Interviewer: The target is a phospholipase D-like domain-containing protein from an unclassified Nitratiruptor.

Target sequence: MKKFFLILVFTCFLLSSPLTTEQKIYTTILKALFPKDSIIRIWTDDPTKEDLLKLLPLNIKLTHKSNADILILYHTPNIKTDKMIFVGSYNLLKIYKEQAIGGFYWQKGRPNLIFIKPNLQKYHLILPKELQKYEEESF

Starting minibinder: NKKKKKEKNEFFRDSIDDEIDQIKKKISVLIFILKFFKDLSDEIRSFILFLIFQLKKRLNKVEGKKKAIEDDDAEDDD

Co-folded model of the target and the binder:
Amino acid sequence: MKKFFLILVFTCFLLSSPLTTEQKIYTTILKALFPKDSIIRIWTDDPTKEDLLKLLPLNIKLTHKSNADILILYHTPNIKTDKMIFVGSYNLLKIYKEQAIGGFYWQKGRPNLIFIKPNLQKYHLILPKELQKYEEESF
Amino acid sequence: NKKKKKEKNEFFRDSIDDEIDQIKKKISVLIFILKFFKDLSDEIRSFILFLIFQLKKRLNKVEGKKKAIEDDDAEDDD
């Protein structure tokens, strides 16, 4: 018998890779920013993060900057755009503090999530209650 | 700010703990398969051992992140 049923159940279980902590955090962020069940068009300047974003349990489409709903930046300090910016490092959050709605980054192995309230207001964004504790009046 | 720091870290701790729990469950399932189905081919057995190895590496990395948050919390207690 080989417990054929158990192998089938375990195969289905194994095909579902657990989300990383970073993926869960970005899922929460993107659901909050785009609460409708629509395609979220994202551009990122980090090719290694494209796989992370494509695997989120959201309707994600990686696009060019000109078509994106949001730019997620890890490296580029000089992008000129009217589009929503979210950053992946402390240094970029400092550079983009007047425009980026927020950032998420690891510092000394510790996670940091920050939303910049004046910039959220510019895009008419109201975060759900569970994320409001990460809002700051300035950076 | 100690109370605000612990509240901010709760979401991250919960996310990290959930990832650890899911990885441990998958490892336990794979070990059970190896133990219960002893007539697996050498190829399938080696593949399962490889998966366990990769999951253990990932587990070690995520447990390091958990320790970093615990050290962050403990710094305020010392």

Designer: Every structure and outcome here is a computed prediction, with no experimental check.

Interviewer: What does F12→S/E19→F/F36→L do to the binder?

Designer: It is predicted to weaken binding greatly, so the starting design remains the incumbent, our best so far. Binder F12 normally nestles among target I25, P111, L113 and Y134, binder E19 hydrogen-bonds to target T21, and binder F36 has no steady partner. The variant cannot be placed reliably. Losing either the hydrophobic ring or the hydrogen bonds could be responsible.

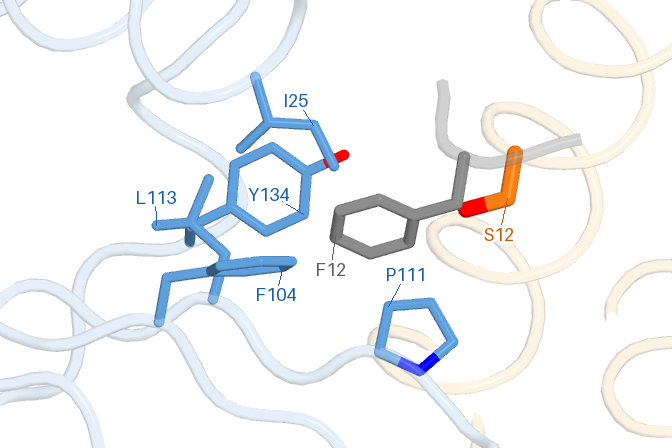
F12→S is overlaid on the incumbent's pose, with the old side chain gray, the new one orange, and target I25, P111, L113 and Y134 blue. Throughout, dashed lines are the polar contacts of just the one model drawn; only those that persist from model to model count as bonds in the text.

Interviewer: How about K26→Q/I69→L?

Designer: Predicted affinity is about the same, and the incumbent stays. Binder K26 lies against target F13, S17 and P18 and hydrogen-bonds to the backbone of F13 and S16. Glutamine bonds to the backbone of target L14 instead, which may compensate. Leucine at 69 keeps isoleucine's contact with target P111.

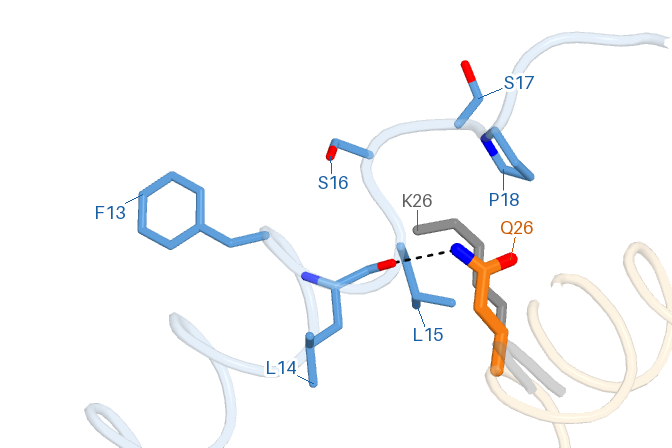
K26→Q is shown beside target residues F13 through P18.

Interviewer: And F11→A/D18→E/L30→I?

Designer: That design underperforms badly in silico. In the incumbent, F11 rests on target I25, T28 and Y134, D18 forms a salt bridge with target K24, and L30 has no consistent contact. No dependable pose emerges afterward. Removing the ring is the most drastic change chemically, but its effect is not isolated.

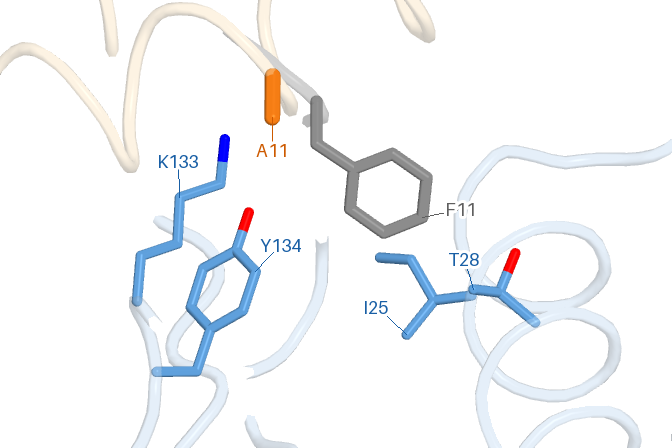
F11→A appears with target I25, T28, K133 and Y134.

Interviewer: What happens with F11→E/S15→A/E19→R?

Designer: Predicted affinity is far lower, and the binder's placement is uncertain. Glutamate puts a charge where binder F11 meets a largely nonpolar surface, while arginine cannot accept hydrogen bonds from target T21 as binder E19 can. Binder S15 only grazes target T21 and K24, so alanine there probably has less to disrupt.

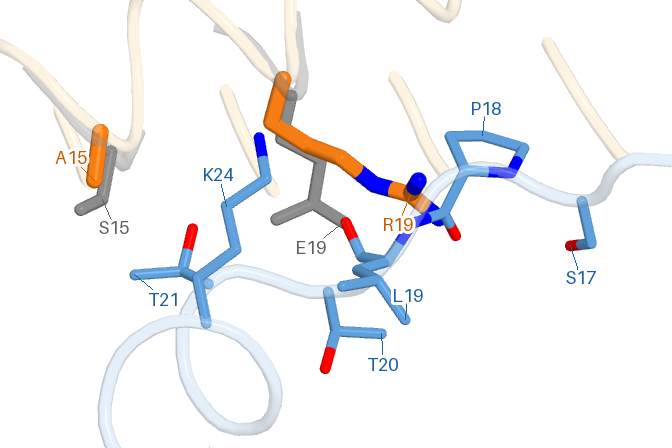
E19→R and S15→A are overlaid on the incumbent's pose near target T20, T21 and K24.

Interviewer: What about E19→H/K65→V/D71→W?

Designer: It is predicted to weaken binding sharply, leaving no trustworthy pose. Histidine may not reproduce the bonds from binder E19 to both the backbone and side chain of target T21. Valine may also fall short of target W106, which binder K65 reaches. Binder D71 merely brushes target R110.

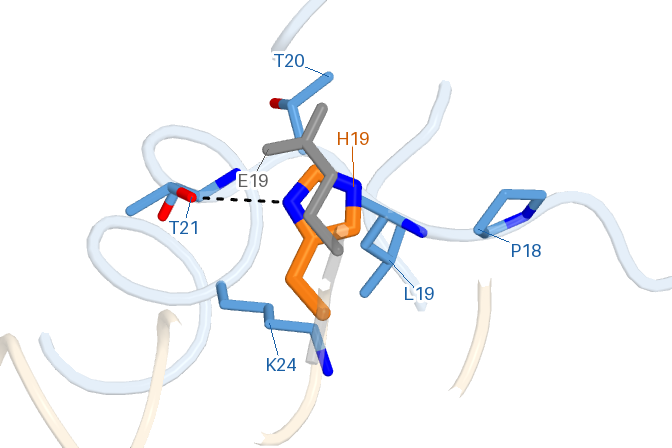
E19→H is drawn with target P18, T20, T21 and K24.

Interviewer: How does V29→S/R58→F/I69→H fare?

Designer: It underperforms by a wide margin in silico. Binder V29 and I69 touch target F13 and P111, respectively, and both become more polar. Binder R58 hydrogen-bonds to the backbone of target P18, which a phenylalanine side chain cannot do. With no reliable pose, any of these could be the cause.

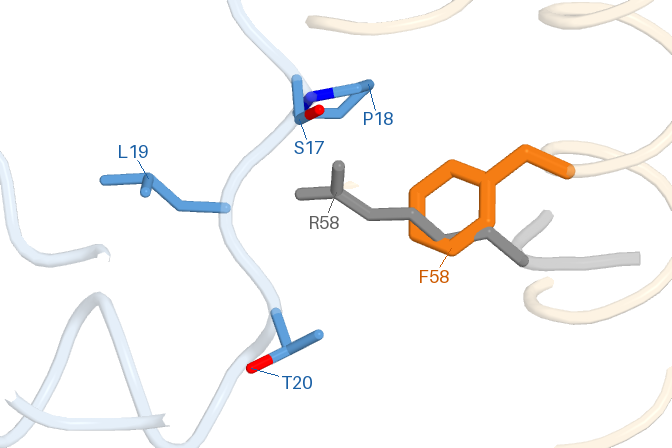
R58→F is shown with target S17, P18, L19 and T20.

Interviewer: And K8→M/F37→K?

Designer: Predicted affinity is much lower, with the new contacts unresolved. Binder K8 leans on target Y134 and pairs with target E136, a salt bridge methionine cannot form. In the binder's loop, F37 lies against target K2 and L6, where lysine might both pack poorly and meet a like charge.

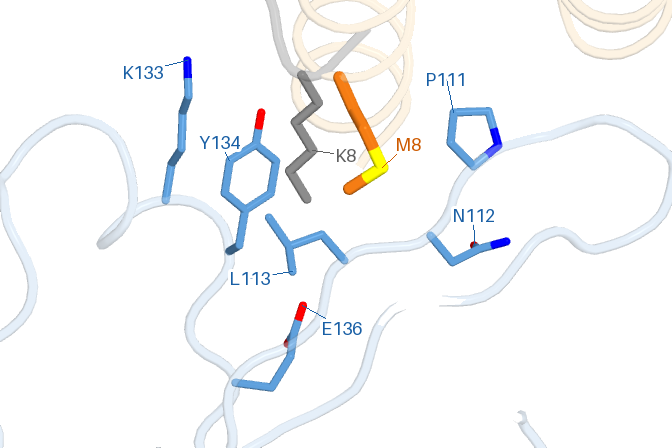
K8→M appears near target K133, Y134 and E136.

Interviewer: What comes of F11→Y/F12→L?

Designer: The pair is predicted to weaken binding. Both original rings, on the binder's first helix, contact target I25 and Y134. One gains a hydroxyl and the other gives way to a smaller, branched side chain. The pose becomes uncertain, suggesting that this patch is sensitive even to modest changes.

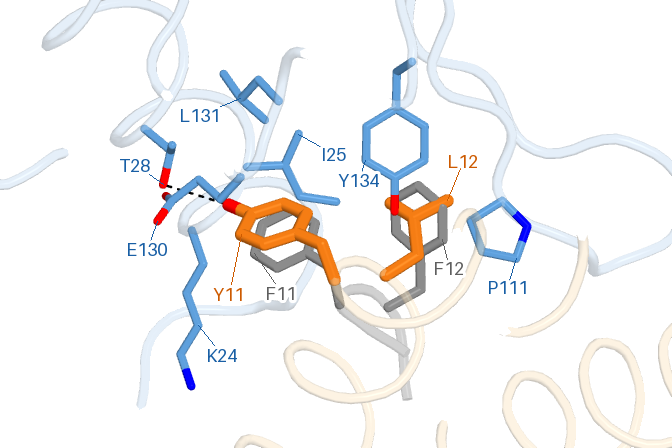
F11→Y and F12→L are drawn with target I25, T28, P111 and Y134.

Interviewer: What about V29→T/D72→E?

Designer: It performs about level with the incumbent in silico and is not kept. Threonine only skims target F13, where valine sits more closely. Glutamate at 72 stays against target R110 but lacks aspartate's salt bridge, which suggests that this charge pair is dispensable.

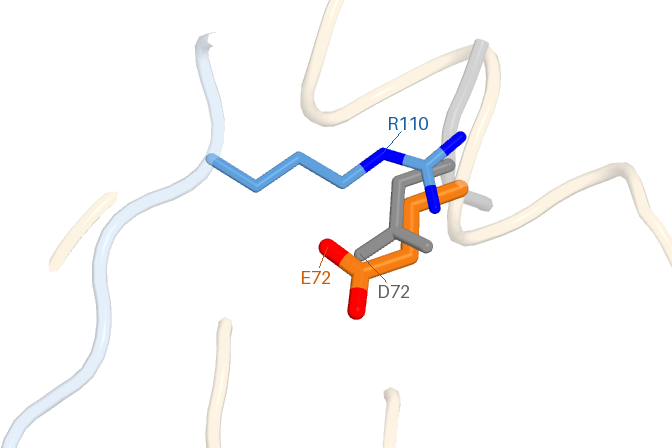
D72→E is shown beside target R110.

Interviewer: And F11→L/E19→Y?

Designer: Predicted affinity is far lower, and no clear binding mode remains. Leucine may cover target I25, T28 and Y134 less well than phenylalanine. Tyrosine replaces the carboxylate beside target T20 and T21 with a bulky neutral ring, plausibly upsetting the hydrogen bonds there.

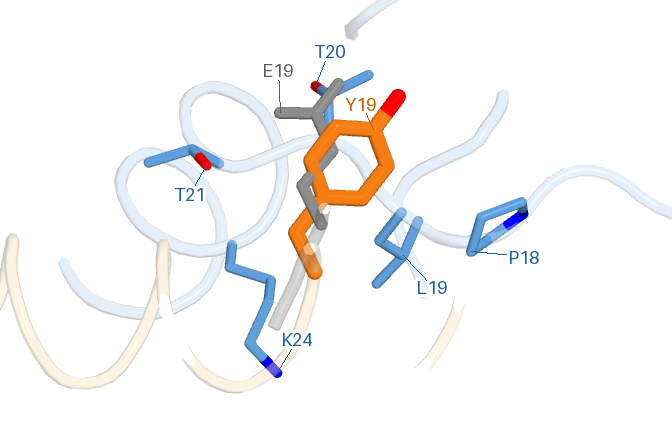
E19→Y appears with target P18, T20, T21 and K24.

Interviewer: How does E19→D/Q22→I/E75→A compare?

Designer: It underperforms heavily in silico, without a dependable pose. Aspartate keeps the charge but may be too short to reach target T21. However, binder Q22's contact with target P18 is also at stake, as is binder E75's salt bridge with target R110, so position 19 cannot take all the blame.

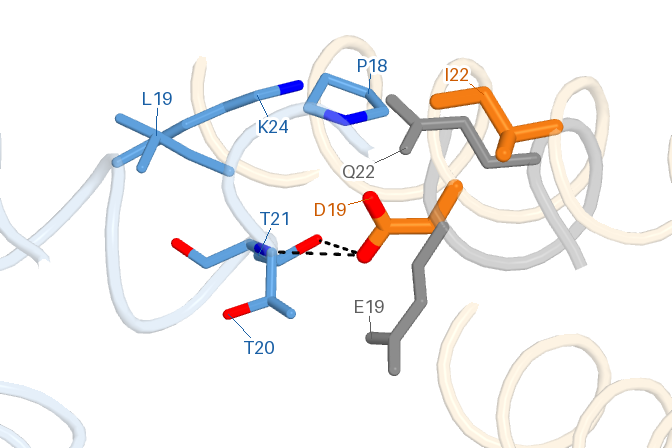
E19→D and Q22→I are drawn near target P18, T20 and T21.

Interviewer: What does V29→I/F36→Y/D39→E do?

Designer: Predicted affinity is essentially unchanged, so the incumbent stands. Binder position 29 trades target F13 for L14, one hydrophobic partner for another. Position 36 still has no stable contact, and the previously unengaged position 39 only just reaches target K3.

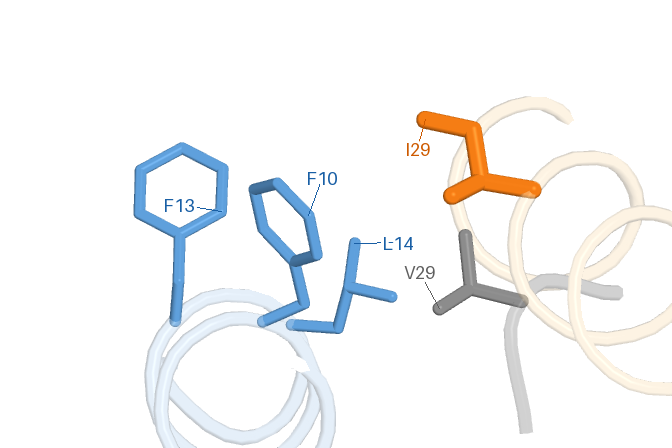
V29→I is shown with target F10, F13 and L14.

Interviewer: And F12→M/L30→G?

Designer: It roughly matches the incumbent in silico and is not carried forward. Methionine keeps the ring's partners and adds target F104, so a flexible hydrophobic chain can apparently serve here. Glycine scarcely meets target L14. Elsewhere, binder D39, F47 and L51 pick up target K3, L15 and L14, while binder A68 loses target G109. The added contacts bring no clear advantage.

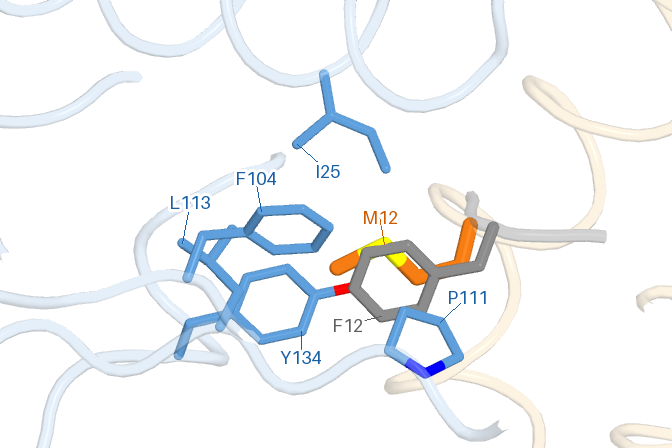
F12→M appears among target I25, F104, P111, L113 and Y134.

Interviewer: What about F12→M/L30→W/D39→E?

Designer: This combination is predicted to weaken binding, and its pose is unreliable. F12→M and D39→E each appear in designs that hold level, which casts suspicion on the bulky tryptophan or on the combination. Binder L30 has no steady target partner in the incumbent, so the contacts do not explain the drop.

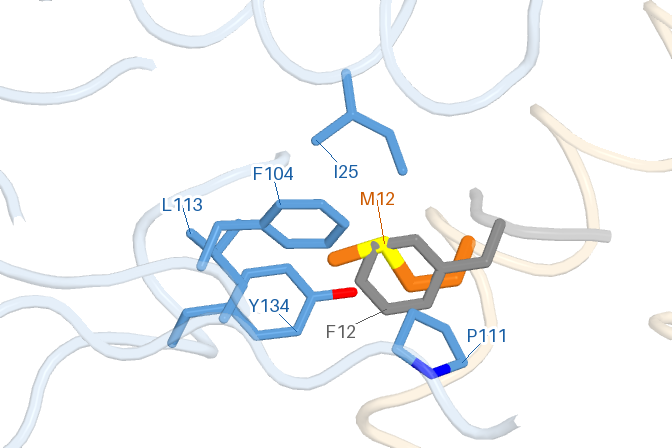
F12→M is drawn with target I25, F104, P111, L113 and Y134.

Interviewer: How does D18→P/L30→Q/F36→Y turn out?

Designer: It underperforms in silico and cannot be positioned with confidence. Of the replaced binder residues, only D18 has a steady partner, target K24. Proline cannot make that salt bridge and may distort the first helix, though the other substitutions could contribute.

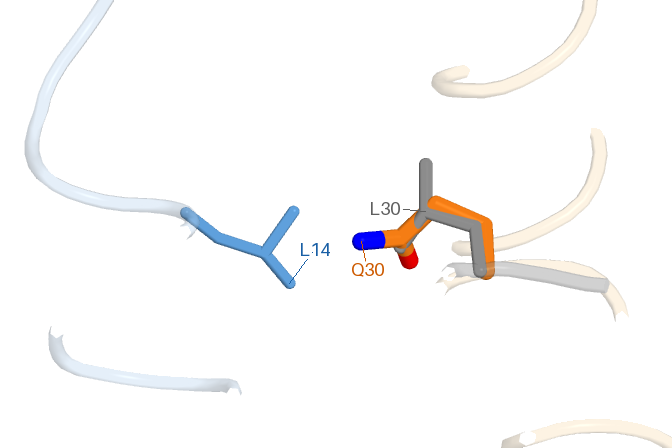
L30→Q is overlaid on the incumbent's pose near target L14.

Interviewer: And F11→M/S15→F?

Designer: It is predicted to strengthen binding greatly and becomes the incumbent. Where serine hardly reaches the target, binder F15 lies against target K24 and I25, with a backbone hydrogen bond to K24. Binder M11 keeps target Y134 and exchanges I25 and T28 for L131. Binder K8, I33 and F37 also gain contacts with target K133, V9 and F5, respectively. The new ring plausibly fills unused space while methionine adapts alongside it, but neither substitution can be credited alone.

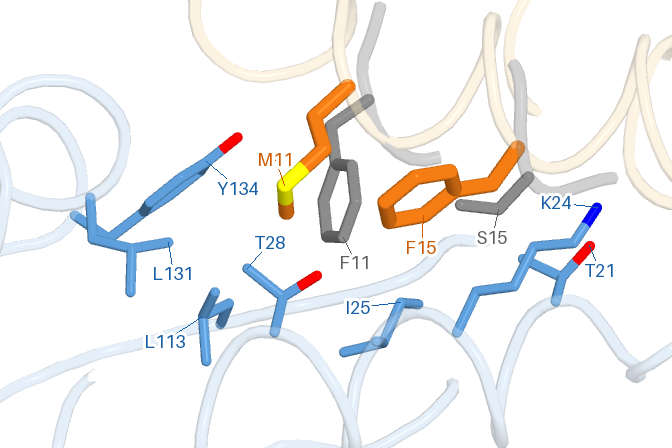
F11→M and S15→F are shown with target K24, I25, L131 and Y134.

Interviewer: From that incumbent, what does F15→L/E75→Q do?

Designer: Predicted affinity is lower, so neither is kept. Leucine still touches target K24 and I25, but offers less surface, and the backbone hydrogen bond disappears. Glutamine gives up the salt bridge to target R110, and another between binder D39 and target K2 is lost. Reduced packing and lost charge pairing could both matter.

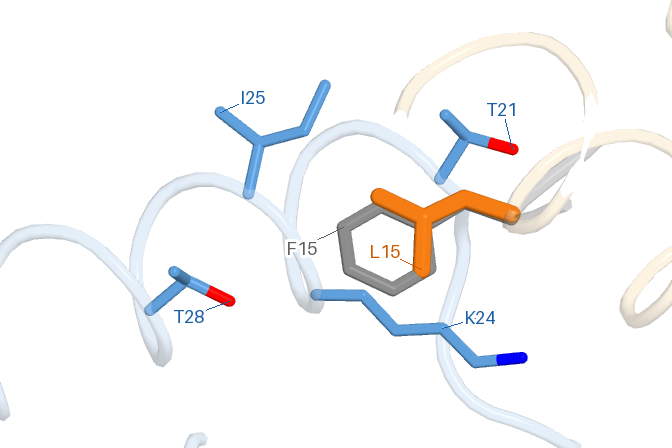
F15→L appears beside target T21, K24, I25 and T28.

Interviewer: What about K65→N/D72→Y/D73→E?

Designer: It outperforms the incumbent in silico and replaces it. On the binder's second helix, N65 retains lysine's contact with target W106 and adds a hydrogen bond to the backbone of target G109. Binder Y72 rests on target R110 without the former salt bridge, and binder A68 now touches that arginine too. Position 73 remains unengaged. The short amide and the ring may suit this part of the target well enough to outweigh the contacts that binder D39, L40 and L51 lose, though their shares cannot be separated.

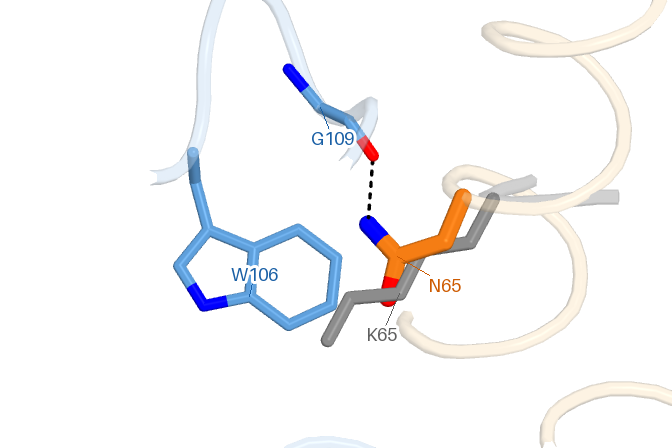
K65→N is drawn with target W106 and G109.

Interviewer: And F12→I/I16→L?

Designer: It is predicted to weaken binding, and the incumbent stays. Isoleucine at 12 keeps target I25, P111 and Y134 but misses L113, which both phenylalanine and methionine reach, so it may be too short. Leucine at 16 preserves the contact with target T21, and binder F15 gains a backbone hydrogen bond to that threonine, evidently without making up the difference.

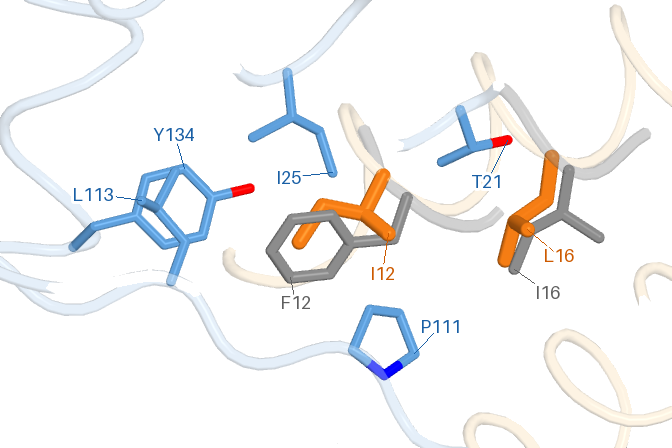
F12→I and I16→L are shown with target T21, I25, P111, L113 and Y134.

Interviewer: Which design is best overall?

Designer: The one carrying F11→M/S15→F/K65→N/D72→Y/D73→E. Its predicted affinity is far higher than the starting design's, and its interface is modelled with confidence.

Its sequence is: NKKKKKEKNEMFRDFIDDEIDQIKKKISVLIFILKFFKDLSDEIRSFILFLIFQLKKRLNKVEGNKKAIEDYEAEDDD

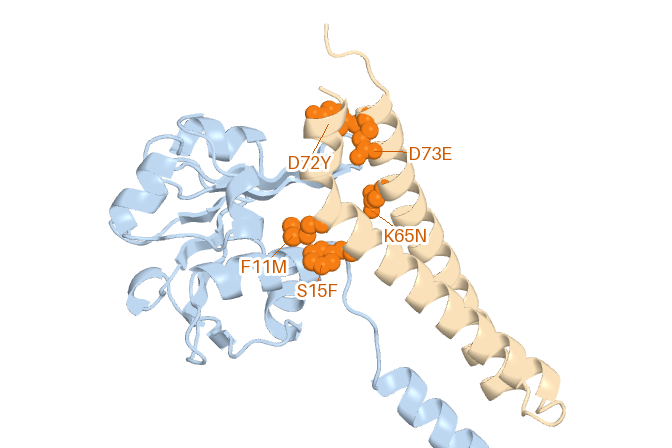
The whole complex shows the target in pale blue and the binder in pale orange, with side chains that differ from the start as orange spheres.

Interviewer: What does this target want from a binder?

Designer: The predictions favor a hydrophobic cluster at binder positions 11, 12 and 15, covering target I25, P111, L113, L131 and Y134. Methionine at 11 with phenylalanine at 15 does best, while 12 seems to need the reach of phenylalanine or methionine. They also favor keeping glutamate at 19 to hydrogen-bond with target T21. Every design replacing it fares far worse, although always alongside other substitutions.

On the second helix, the favored combination has asparagine at 65 by target W106 and G109, and tyrosine at 72 against target R110. Binder K8, D18, F37 and R58 look worth preserving for their salt bridges, packing and backbone bonding, again on evidence from combined substitutions. Positions 26, 29 and 69 tolerate some mild changes. The predictions argue against small or charged residues in the hydrophobic cluster, proline within the first helix, and bulky or shortened replacements for the glutamate at 19.